The target is a DUF4926 domain-containing protein from Chitinophagales, and the sequence used here may be just one domain of it.

Target sequence: MYLYYSLPNMIKALERVYLLEDLTGTAFVKGDVGTVVAVYPNQKGYEVEFFALDGTSLGVETVLAHQVQSANGIKKVLHIDIAA

The binder is a 125-residue nanobody (VHH), starting from: QVQLQESGGGTVQPGGSLKLSCSAAPEPGFVIEIMGWFRQAPGQEREFVAGISIGAGRTYYADSVKGRFTISRDNAMNAVYLQMNSVKAEDTAVYYCAAPAVGLRGGLPVYGDYWGQGTQVTVSS

Folding the sequences together gives this model.
């Protein structure tokens, strides 16, 4: 049970998320990163826009809240290991 | 990295209009995916206002501003605009430009959220 201030489920517009599972019927798979462009009431789900690395939009998909997780802070560790 | 600079803030009467601008200066190798506006009133959390995907031109709005605000882009100038119409007292805030962007460092994607310094909008009689 989450309290109102439980941050792992407080995903906001323009926040980055990654997929926890493949999105059936789409080309997007577990681990793909997107940006939230709409938040549905009671955090039931989101609209997520996916981009290629050149900035090209790959489209917008509707996801359920359990299908994504915030990407904030998750990528930091890898660049340190590579640069060292 | 991406530098963002807002302009166009000021004082406006209730029911009036104001246009904000944000220019972006991405470093080589960084690509802006979306640009948008957030606002923060004293004692409040920063809240999303509007966004536009740079390549596709898709627009997104918070419910509180739909029908009153319009976001637009000028990709040649790396700029976005927020046309604020029918403004209300609750629109008083510092408005921040924001840009999710991605670049490559050592062959790996580096995701960043970049922010301007903010521009004050005051709605008063």
């Amino acid at each position: 049970m989450y309290l109102y201030y439980s941050l792992p489920n407080m995903i906001k517009a323009l926040e980055r998320v990654y997929l926890l599972e493949d999105l059936t019927g789409t080309a997007f798979v577990k681990g793909d990163v997107g940006t939230v462009v709409a938040v549905y009431p009671n955090q039931k789900g989101y609209e997520v826009e996916f981009f290629a690395l050149d900035g090209t939009s790959l489209g917008v998909e509707t996801v359920l809240a359990h299908q994504v997780q915030s990407a904030n802070g998750i990528k930091k560790v890898l660049h340190i290991d590579i640069a060292a | 990295q991406v530098q963002l600079q807002e302009s166009g803030g000021g004082t406006v009467q209730p029911g009036g209009s104001l246009k904000l601008s944000c220019s972006a200066a991405p470093e080589p190798g960084f690509v802006i995916e979306i640009m948008g506006w957030f606002r923060q009133a004293p004692g409040q959390e920063r809240e999303f206002v509007a966004g536009i995907s740079i390549g596709a031109g898709r627009t997104y709005y918070a419910d509180s501003v739909k029908g009153r605000f319009t976001i637009s882009r000028d990709n040649a100038m790396n700029a976005v605009y927020l046309q604020m119409n029918s403004v209300k007292a609750e629109d008083t805030a510092v408005y921040y430009c924001a840009a999710p962007a991605v670049g490559l460092r050592g062959g790996l994607p580096v995701y960043g959220d970049y922010w301007g310094q903010g521009t004050q909008v005051t709605v008063s009689s």

The site on the target combines strand residues (Leu14, Arg16, Val33, Thr35, Val37, Glu49, Phe51, Gly59 and Val60) with loop residues (Lys12, Ala13, Leu53 through Ser57, Leu78 and Ile80). Numbering runs sequentially along each chain and follows no antibody scheme.

All structures and binding changes here come from a computational model that assesses predicted interfaces, and none is measured. Each candidate is built on the baseline, the best design so far, and compared with it. Mutations are always in the binder.

## Candidate 1: Ser53→Val + Arg58→Ser

Both positions are in CDR2. Ser53 rests on target Phe51, while Arg58 forms a salt bridge with target Glu49, hydrogen-bonds to Ser57 and packs on Val60.

The pair ranks lower and is dropped. Val53 still meets target Phe51, but Ser58 makes no lasting contact, and binder Pro100 loses target Leu14. Either the shortened side chain at 58 or the added branch at 53 could be responsible.

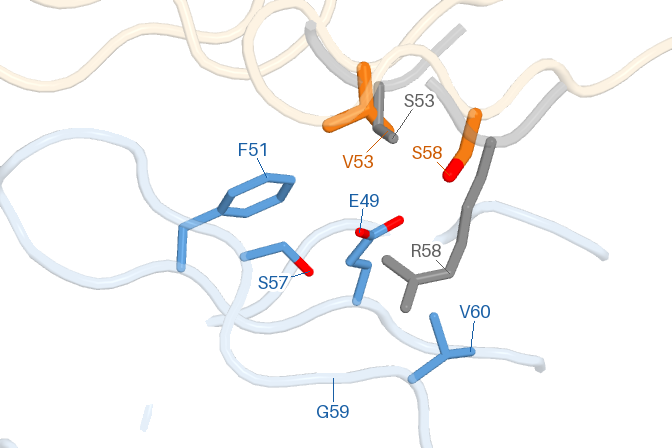
Ser53→Val + Arg58→Ser near target Glu49, Phe51, Ser57 and Val60, with old side chains gray, new ones orange and target residues blue. Dashes in these pictures mark polar contacts in a single prediction; some don't hold up in repeat predictions, and the text doesn't count them.

## Candidate 2: Glu33→Asn

Glu33 in CDR1 pairs with target Arg16 through a salt bridge and lies against Phe51.

The ranking is essentially unchanged, so Glu33 stays. Asn33 keeps the packing on target Phe51 without the salt bridge, and binder Ala101 loses its backbone hydrogen bond to Arg16. The charge pair seems to contribute little overall, perhaps because water competes for it.

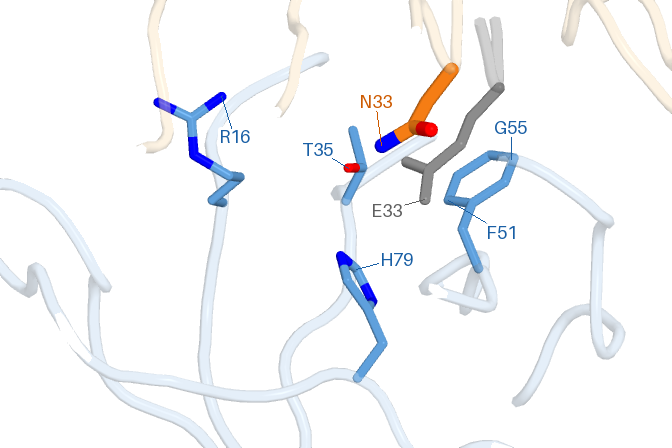
Glu33→Asn beside target Arg16, Thr35 and Phe51.

## Candidate 3: Leu108→Phe

Leu108 in CDR3 packs against Ile82, near the target's C-terminus.

Predicted binding is about the same, and the mutation is not kept. Phe108 finds no steady partner, and the salt bridge from binder Glu45 to target Lys12 also disappears. Both contacts appear dispensable.

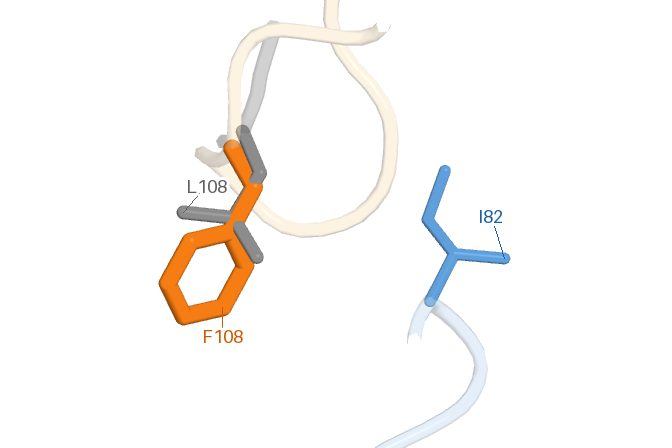
Leu108→Phe with target Ile82.

## Candidate 4: Ser53→Thr

This adds a single methyl group to the CDR2 serine that sits on target Phe51.

The candidate is expected to be a much weaker binder and is discarded. Thr53 still touches Phe51, but binder Arg58 loses its hydrogen bond to target Ser57, and binder Pro100 comes off target Leu14. A branched side chain may shift how the nanobody sits, since the Pro100 contact also goes in the valine candidate. The contacts do not explain why that double mutant suffers less.

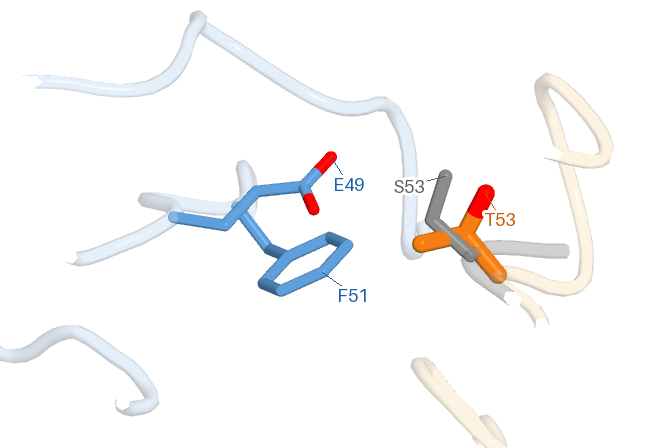
Ser53→Thr next to target Glu49 and Phe51.

## Candidate 5: Tyr60→Val

Tyr60 in CDR2 packs on target Val37 and hydrogen-bonds to Glu49.

This mutation is computed to be strongly unfavorable, and the baseline stands. The model cannot place the binder reliably, so there are no new contacts to read. Valine has neither the reach of the ring nor a polar tip, and probably fails at both of tyrosine's jobs.

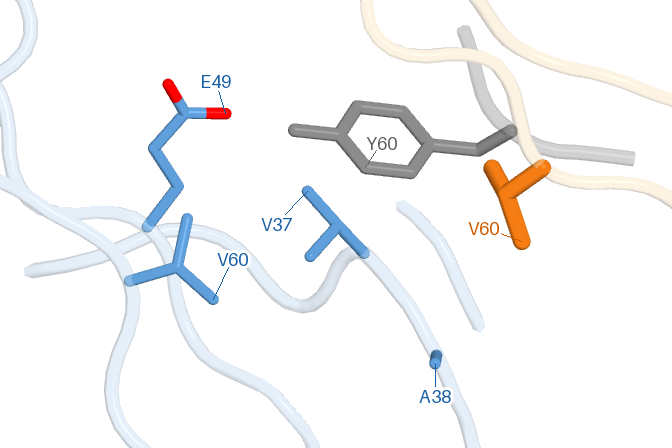
Tyr60→Val facing target Val37, Glu49 and Val60.

## Candidate 6: Ile34→Val

Ile34 in CDR1 touches three target residues: Leu14, Thr35 and Phe51.

With valine, the nanobody is predicted to bind more weakly, so isoleucine remains. Val34 holds on to Leu14 and Phe51 but misses Thr35, and binder Ser53 loses its own contact with target Phe51. Removing one carbon likely leaves a gap in a closely fitted patch.

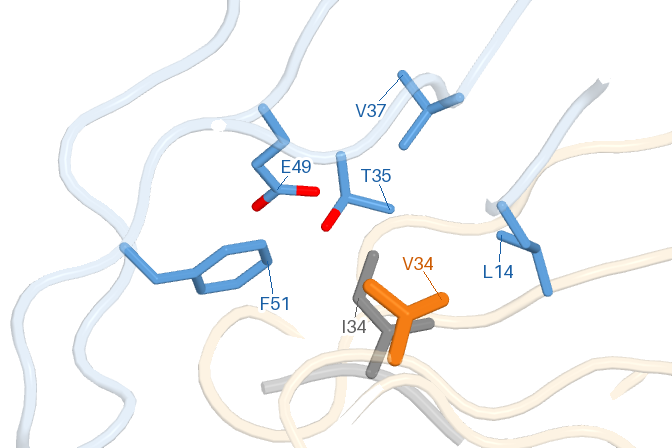
Ile34→Val among target Leu14, Thr35 and Phe51.

## Candidate 7: Gly55→Lys + Tyr111→Leu

Binder Gly55 in CDR2 has no stable contact with the target. Tyr111 in CDR3 packs against target Arg16, Val33 and Lys75.

Together these mutations rank higher, and the candidate becomes the baseline. Lys55 hydrogen-bonds to the backbone of target Asp54 and packs on target Gly55. Leu111 stays on Arg16 and trades the other two partners for Leu78. The gain could come from lysine's reach to the loop, from a better hydrophobic fit at 111, or from both, as neither mutation is tested alone.

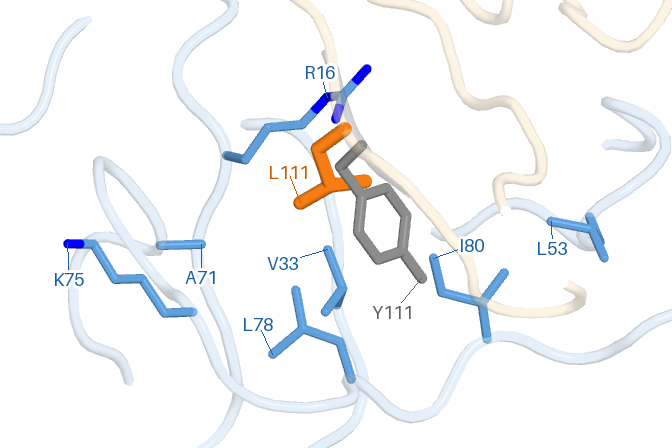
Tyr111→Leu with target Arg16, Val33, Lys75, Leu78 and Ile80.

## Candidate 8: Leu111→Ile

The newly installed Leu111, which contacts target Arg16 and Leu78, is exchanged for its isomer.

The swap is computed to be unfavorable, and leucine is retained. Ile111 reaches only Arg16, and binder Pro100 loses target Leu14. With size and hydrophobicity matched, shape is the likely cause: isoleucine branches closer to the backbone.

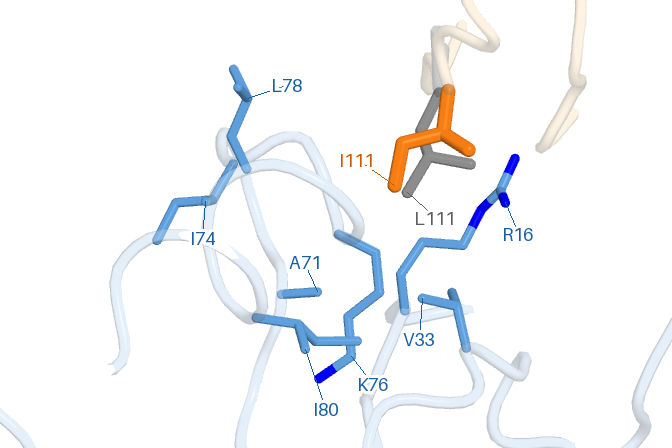
Leu111→Ile near target Arg16, Leu78 and Ile80.

## Candidate 9: Tyr60→Leu + Val102→Leu

Tyr60 contacts target Val37 and Glu49, and Val102 in CDR3 lies against target Leu53.

This candidate ranks far lower and is set aside. No trustworthy binding geometry emerges. Losing the ring and hydroxyl at 60 could be enough, given the valine result there, although the longer side chain at 102 may contribute.

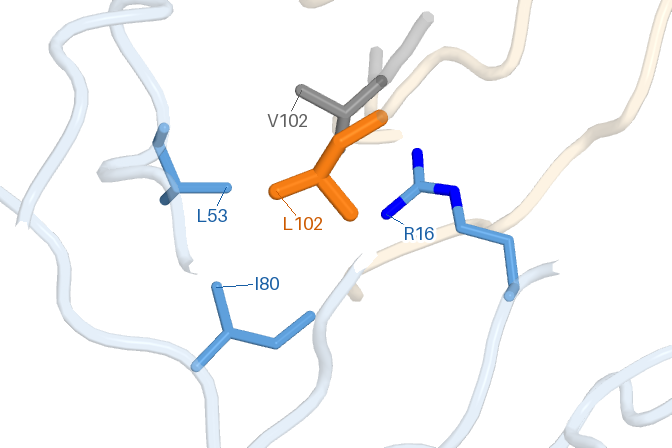
Val102→Leu alongside target Arg16, Leu53 and Ile80.

## Candidate 10: Ala101→Ile

Ala101 in CDR3 uses its backbone to hydrogen-bond with target Arg16.

The isoleucine version is expected to be a weaker binder and goes no further. The backbone bond survives, but neighboring Val102 loses target Leu53. The extra bulk gains no contact and may push this part of CDR3 out of position.

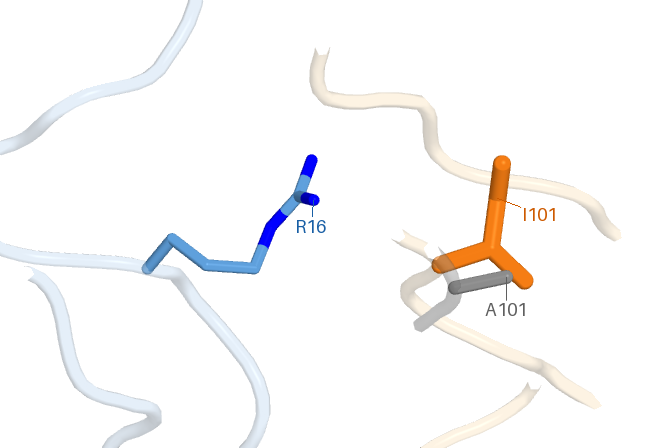
Ala101→Ile beside target Arg16.

## Candidate 11: Ser53→Arg + Val102→Leu

Ser53 sits on target Phe51, and Val102 on target Leu53.

The pair is predicted to bind far more weakly, leaving the baseline in place. The modelled complex is too uncertain to assign contacts. Arginine plausibly overfills a spot where even threonine is costly, but Val102→Leu is never tested separately, so its share is unknown.

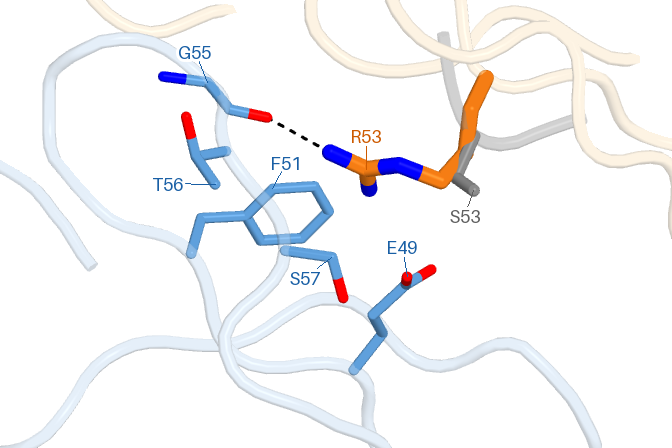
Ser53→Arg with target Glu49, Phe51 and Gly55 through Ser57.

## Candidate 12: Leu104→Val

Leu104 in CDR3 only grazes target Leu53.

This candidate ranks level with the baseline and is not adopted. Val104 has no persistent target contact, which suggests that the original touch is worth little.

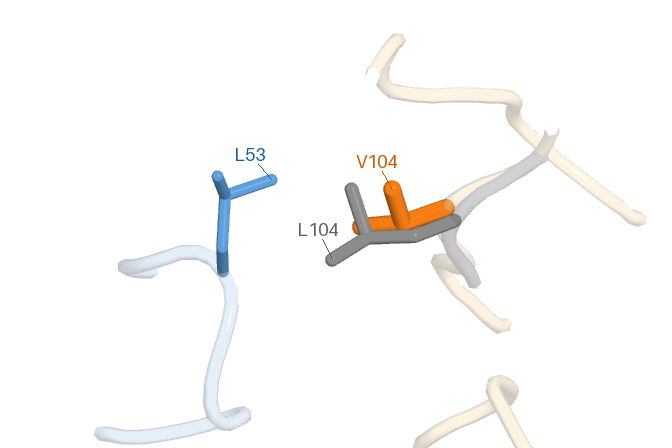
Leu104→Val near target Leu53.

## Candidate 13: Val31→Ile

Val31 in CDR1 packs on Asp54 in the target's loop.

The mutation is computed to be roughly neutral, so valine stays. Ile31 brushes target Leu53, Asp54 and Gly55 without settling on any of them. There appears to be room for another carbon, but no pocket to reward it.

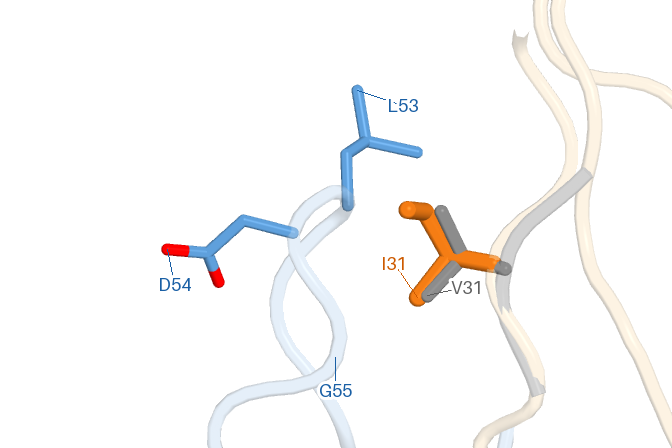
Val31→Ile along target Leu53, Asp54 and Gly55.

## Candidate 14: Arg58→Phe

In the current baseline, Arg58 makes a salt bridge with target Glu49 and packs on target Val60.

Expected binding hardly changes, and arginine is kept. Phe58 gives up the salt bridge but maintains the Val60 contact. A side chain large enough to cover that valine may matter more than charge, which would also fit the earlier candidate with serine here.

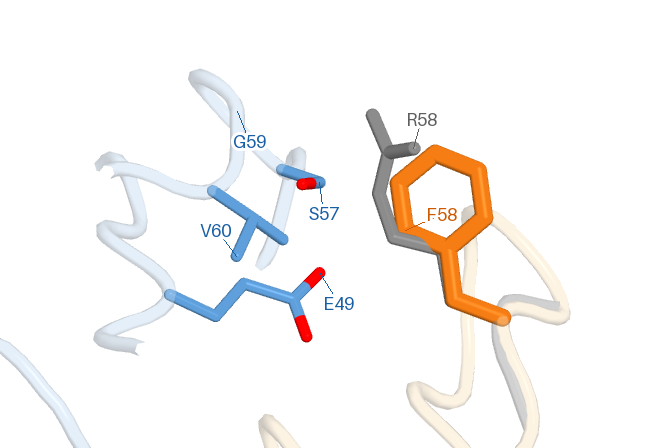
Arg58→Phe by target Glu49, Ser57 and Val60.

## Candidate 15: Gly36→Arg

Gly36, at the end of CDR1, makes only marginal contact with target Leu14.

Arginine here is computed to be highly unfavorable and is rejected. The binder no longer has a dependable predicted placement. A long, charged side chain probably has no room beside Leu14, or it disturbs the nanobody's own packing. A position with little contact can still be tightly constrained.

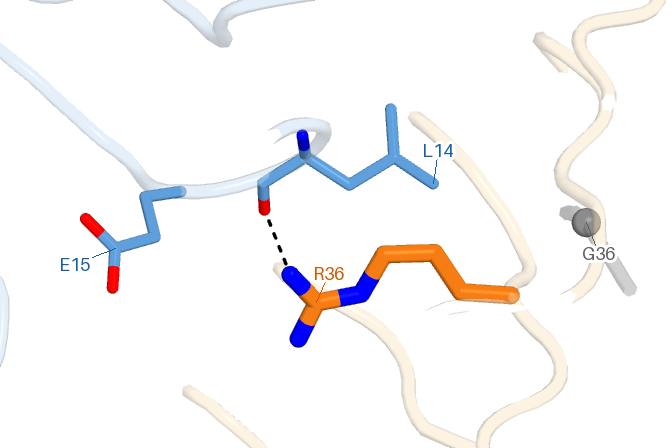
Gly36→Arg next to target Leu14 and Glu15.

## Candidate 16: Asp113→Ser

Asp113 in CDR3 forms a salt bridge with target Arg16 in the starting design, but only skims it in the current baseline.

The serine variant is predicted to bind more tightly and takes over as the baseline. Ser113 lightly touches target Leu14 and Arg16, too little to explain the gain. One possibility is that a poorly paired carboxylate costs more to strip of water than it earns, a penalty that neutral serine reduces.

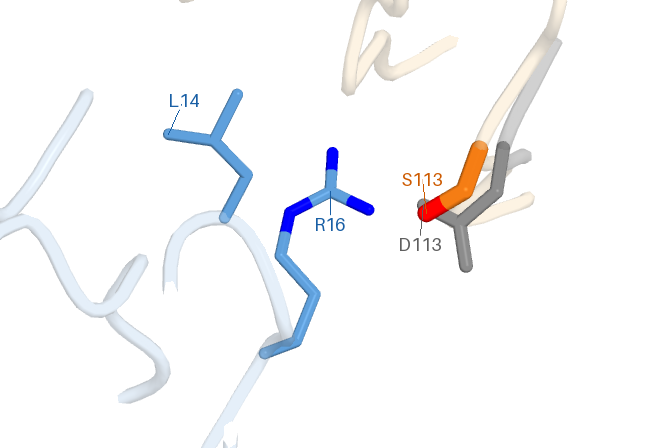
Asp113→Ser near target Leu14 and Arg16.

## Candidate 17: Ile34→Phe + Ser53→Thr

Ile34 packs on target Leu14, Thr35 and Phe51, and Ser53 shares the Phe51 contact.

The combination ranks much lower and is not carried forward. The prediction yields no convincing arrangement of the two proteins. Enlarging both residues may crowd target Phe51, but Ser53→Thr is already very costly alone, so this says little about phenylalanine at 34.

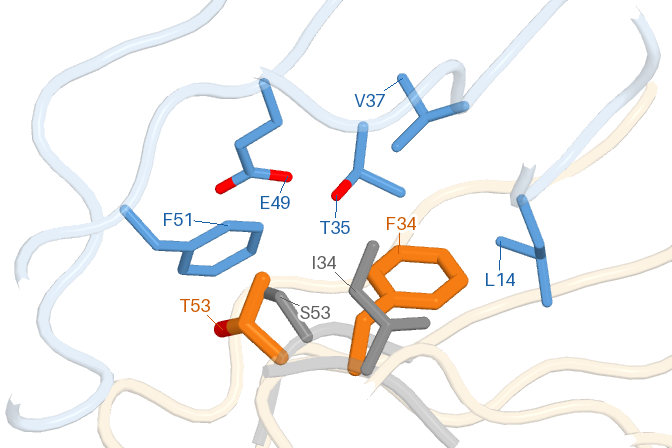
Ile34→Phe + Ser53→Thr around target Leu14, Thr35 and Phe51.

## Candidate 18: Tyr60→His

Tyr60, with its packing on target Val37 and hydrogen bond to Glu49, is replaced by a smaller aromatic residue.

The result is expected to be a weaker binder, so tyrosine stays. His60 preserves both interactions, which may be why it loses less than the valine and leucine candidates. The contacts alone do not account for the drop, though the shorter ring may make them less well.

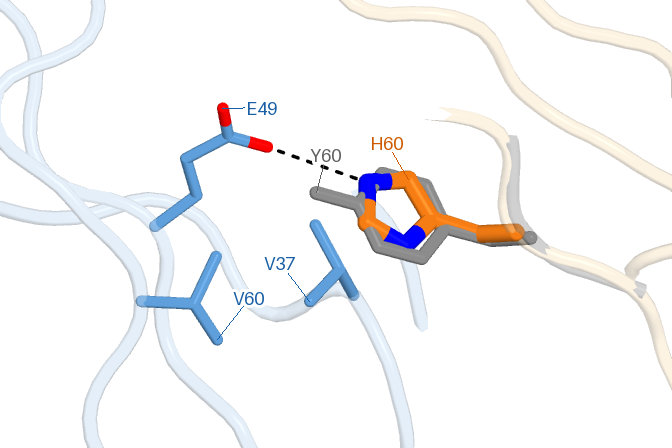
Tyr60→His facing target Val37, Glu49 and Val60.

## The final design and what the target wants

The best design is candidate 16, which carries Gly55→Lys + Tyr111→Leu + Asp113→Ser. It ranks far higher than the start, and its interface is predicted with confidence. In this model, Leu111 packs on target Arg16 and Ile80.

Final sequence: QVQLQESGGGTVQPGGSLKLSCSAAPEPGFVIEIMGWFRQAPGQEREFVAGISIKAGRTYYADSVKGRFTISRDNAMNAVYLQMNSVKAEDTAVYYCAAPAVGLRGGLPVLGSYWGQGTQVTVSS

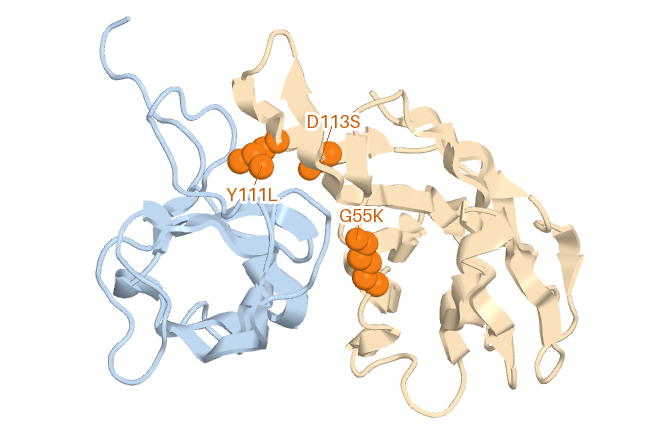
The whole final complex, with the target pale blue, the binder pale orange and side chains that differ from the start as orange spheres.

The predictions favor a close fit over target Leu14, Thr35 and Phe51. On the binder, that means isoleucine at 34 and small residues at 36 and 53, with Phe38, Phe48 and Pro100 also covering Leu14. Position 60 does best with tyrosine, whose ring meets target Val37 while its hydroxyl can bond to Glu49. At 58, either arginine or phenylalanine serves to cover target Val60.

Around target Arg16, the favored CDR3 keeps the backbone hydrogen bonds from Ala101 and Gly112, with leucine over isoleucine at 111 and serine over aspartate at 113. Val102 covers target Leu53, and Lys55 reaches the backbone of target Asp54, although its benefit is seen only together with Leu111.

The predictions argue against extra bulk at binder positions 36, 53 and 101, a shorter residue at 34, and an aliphatic one at 60. The substitutions tried at 31, 33, 104 and 108 make little difference. Several salt bridges can be lost at almost no computed cost, so shape appears to matter more to this target than charge pairing.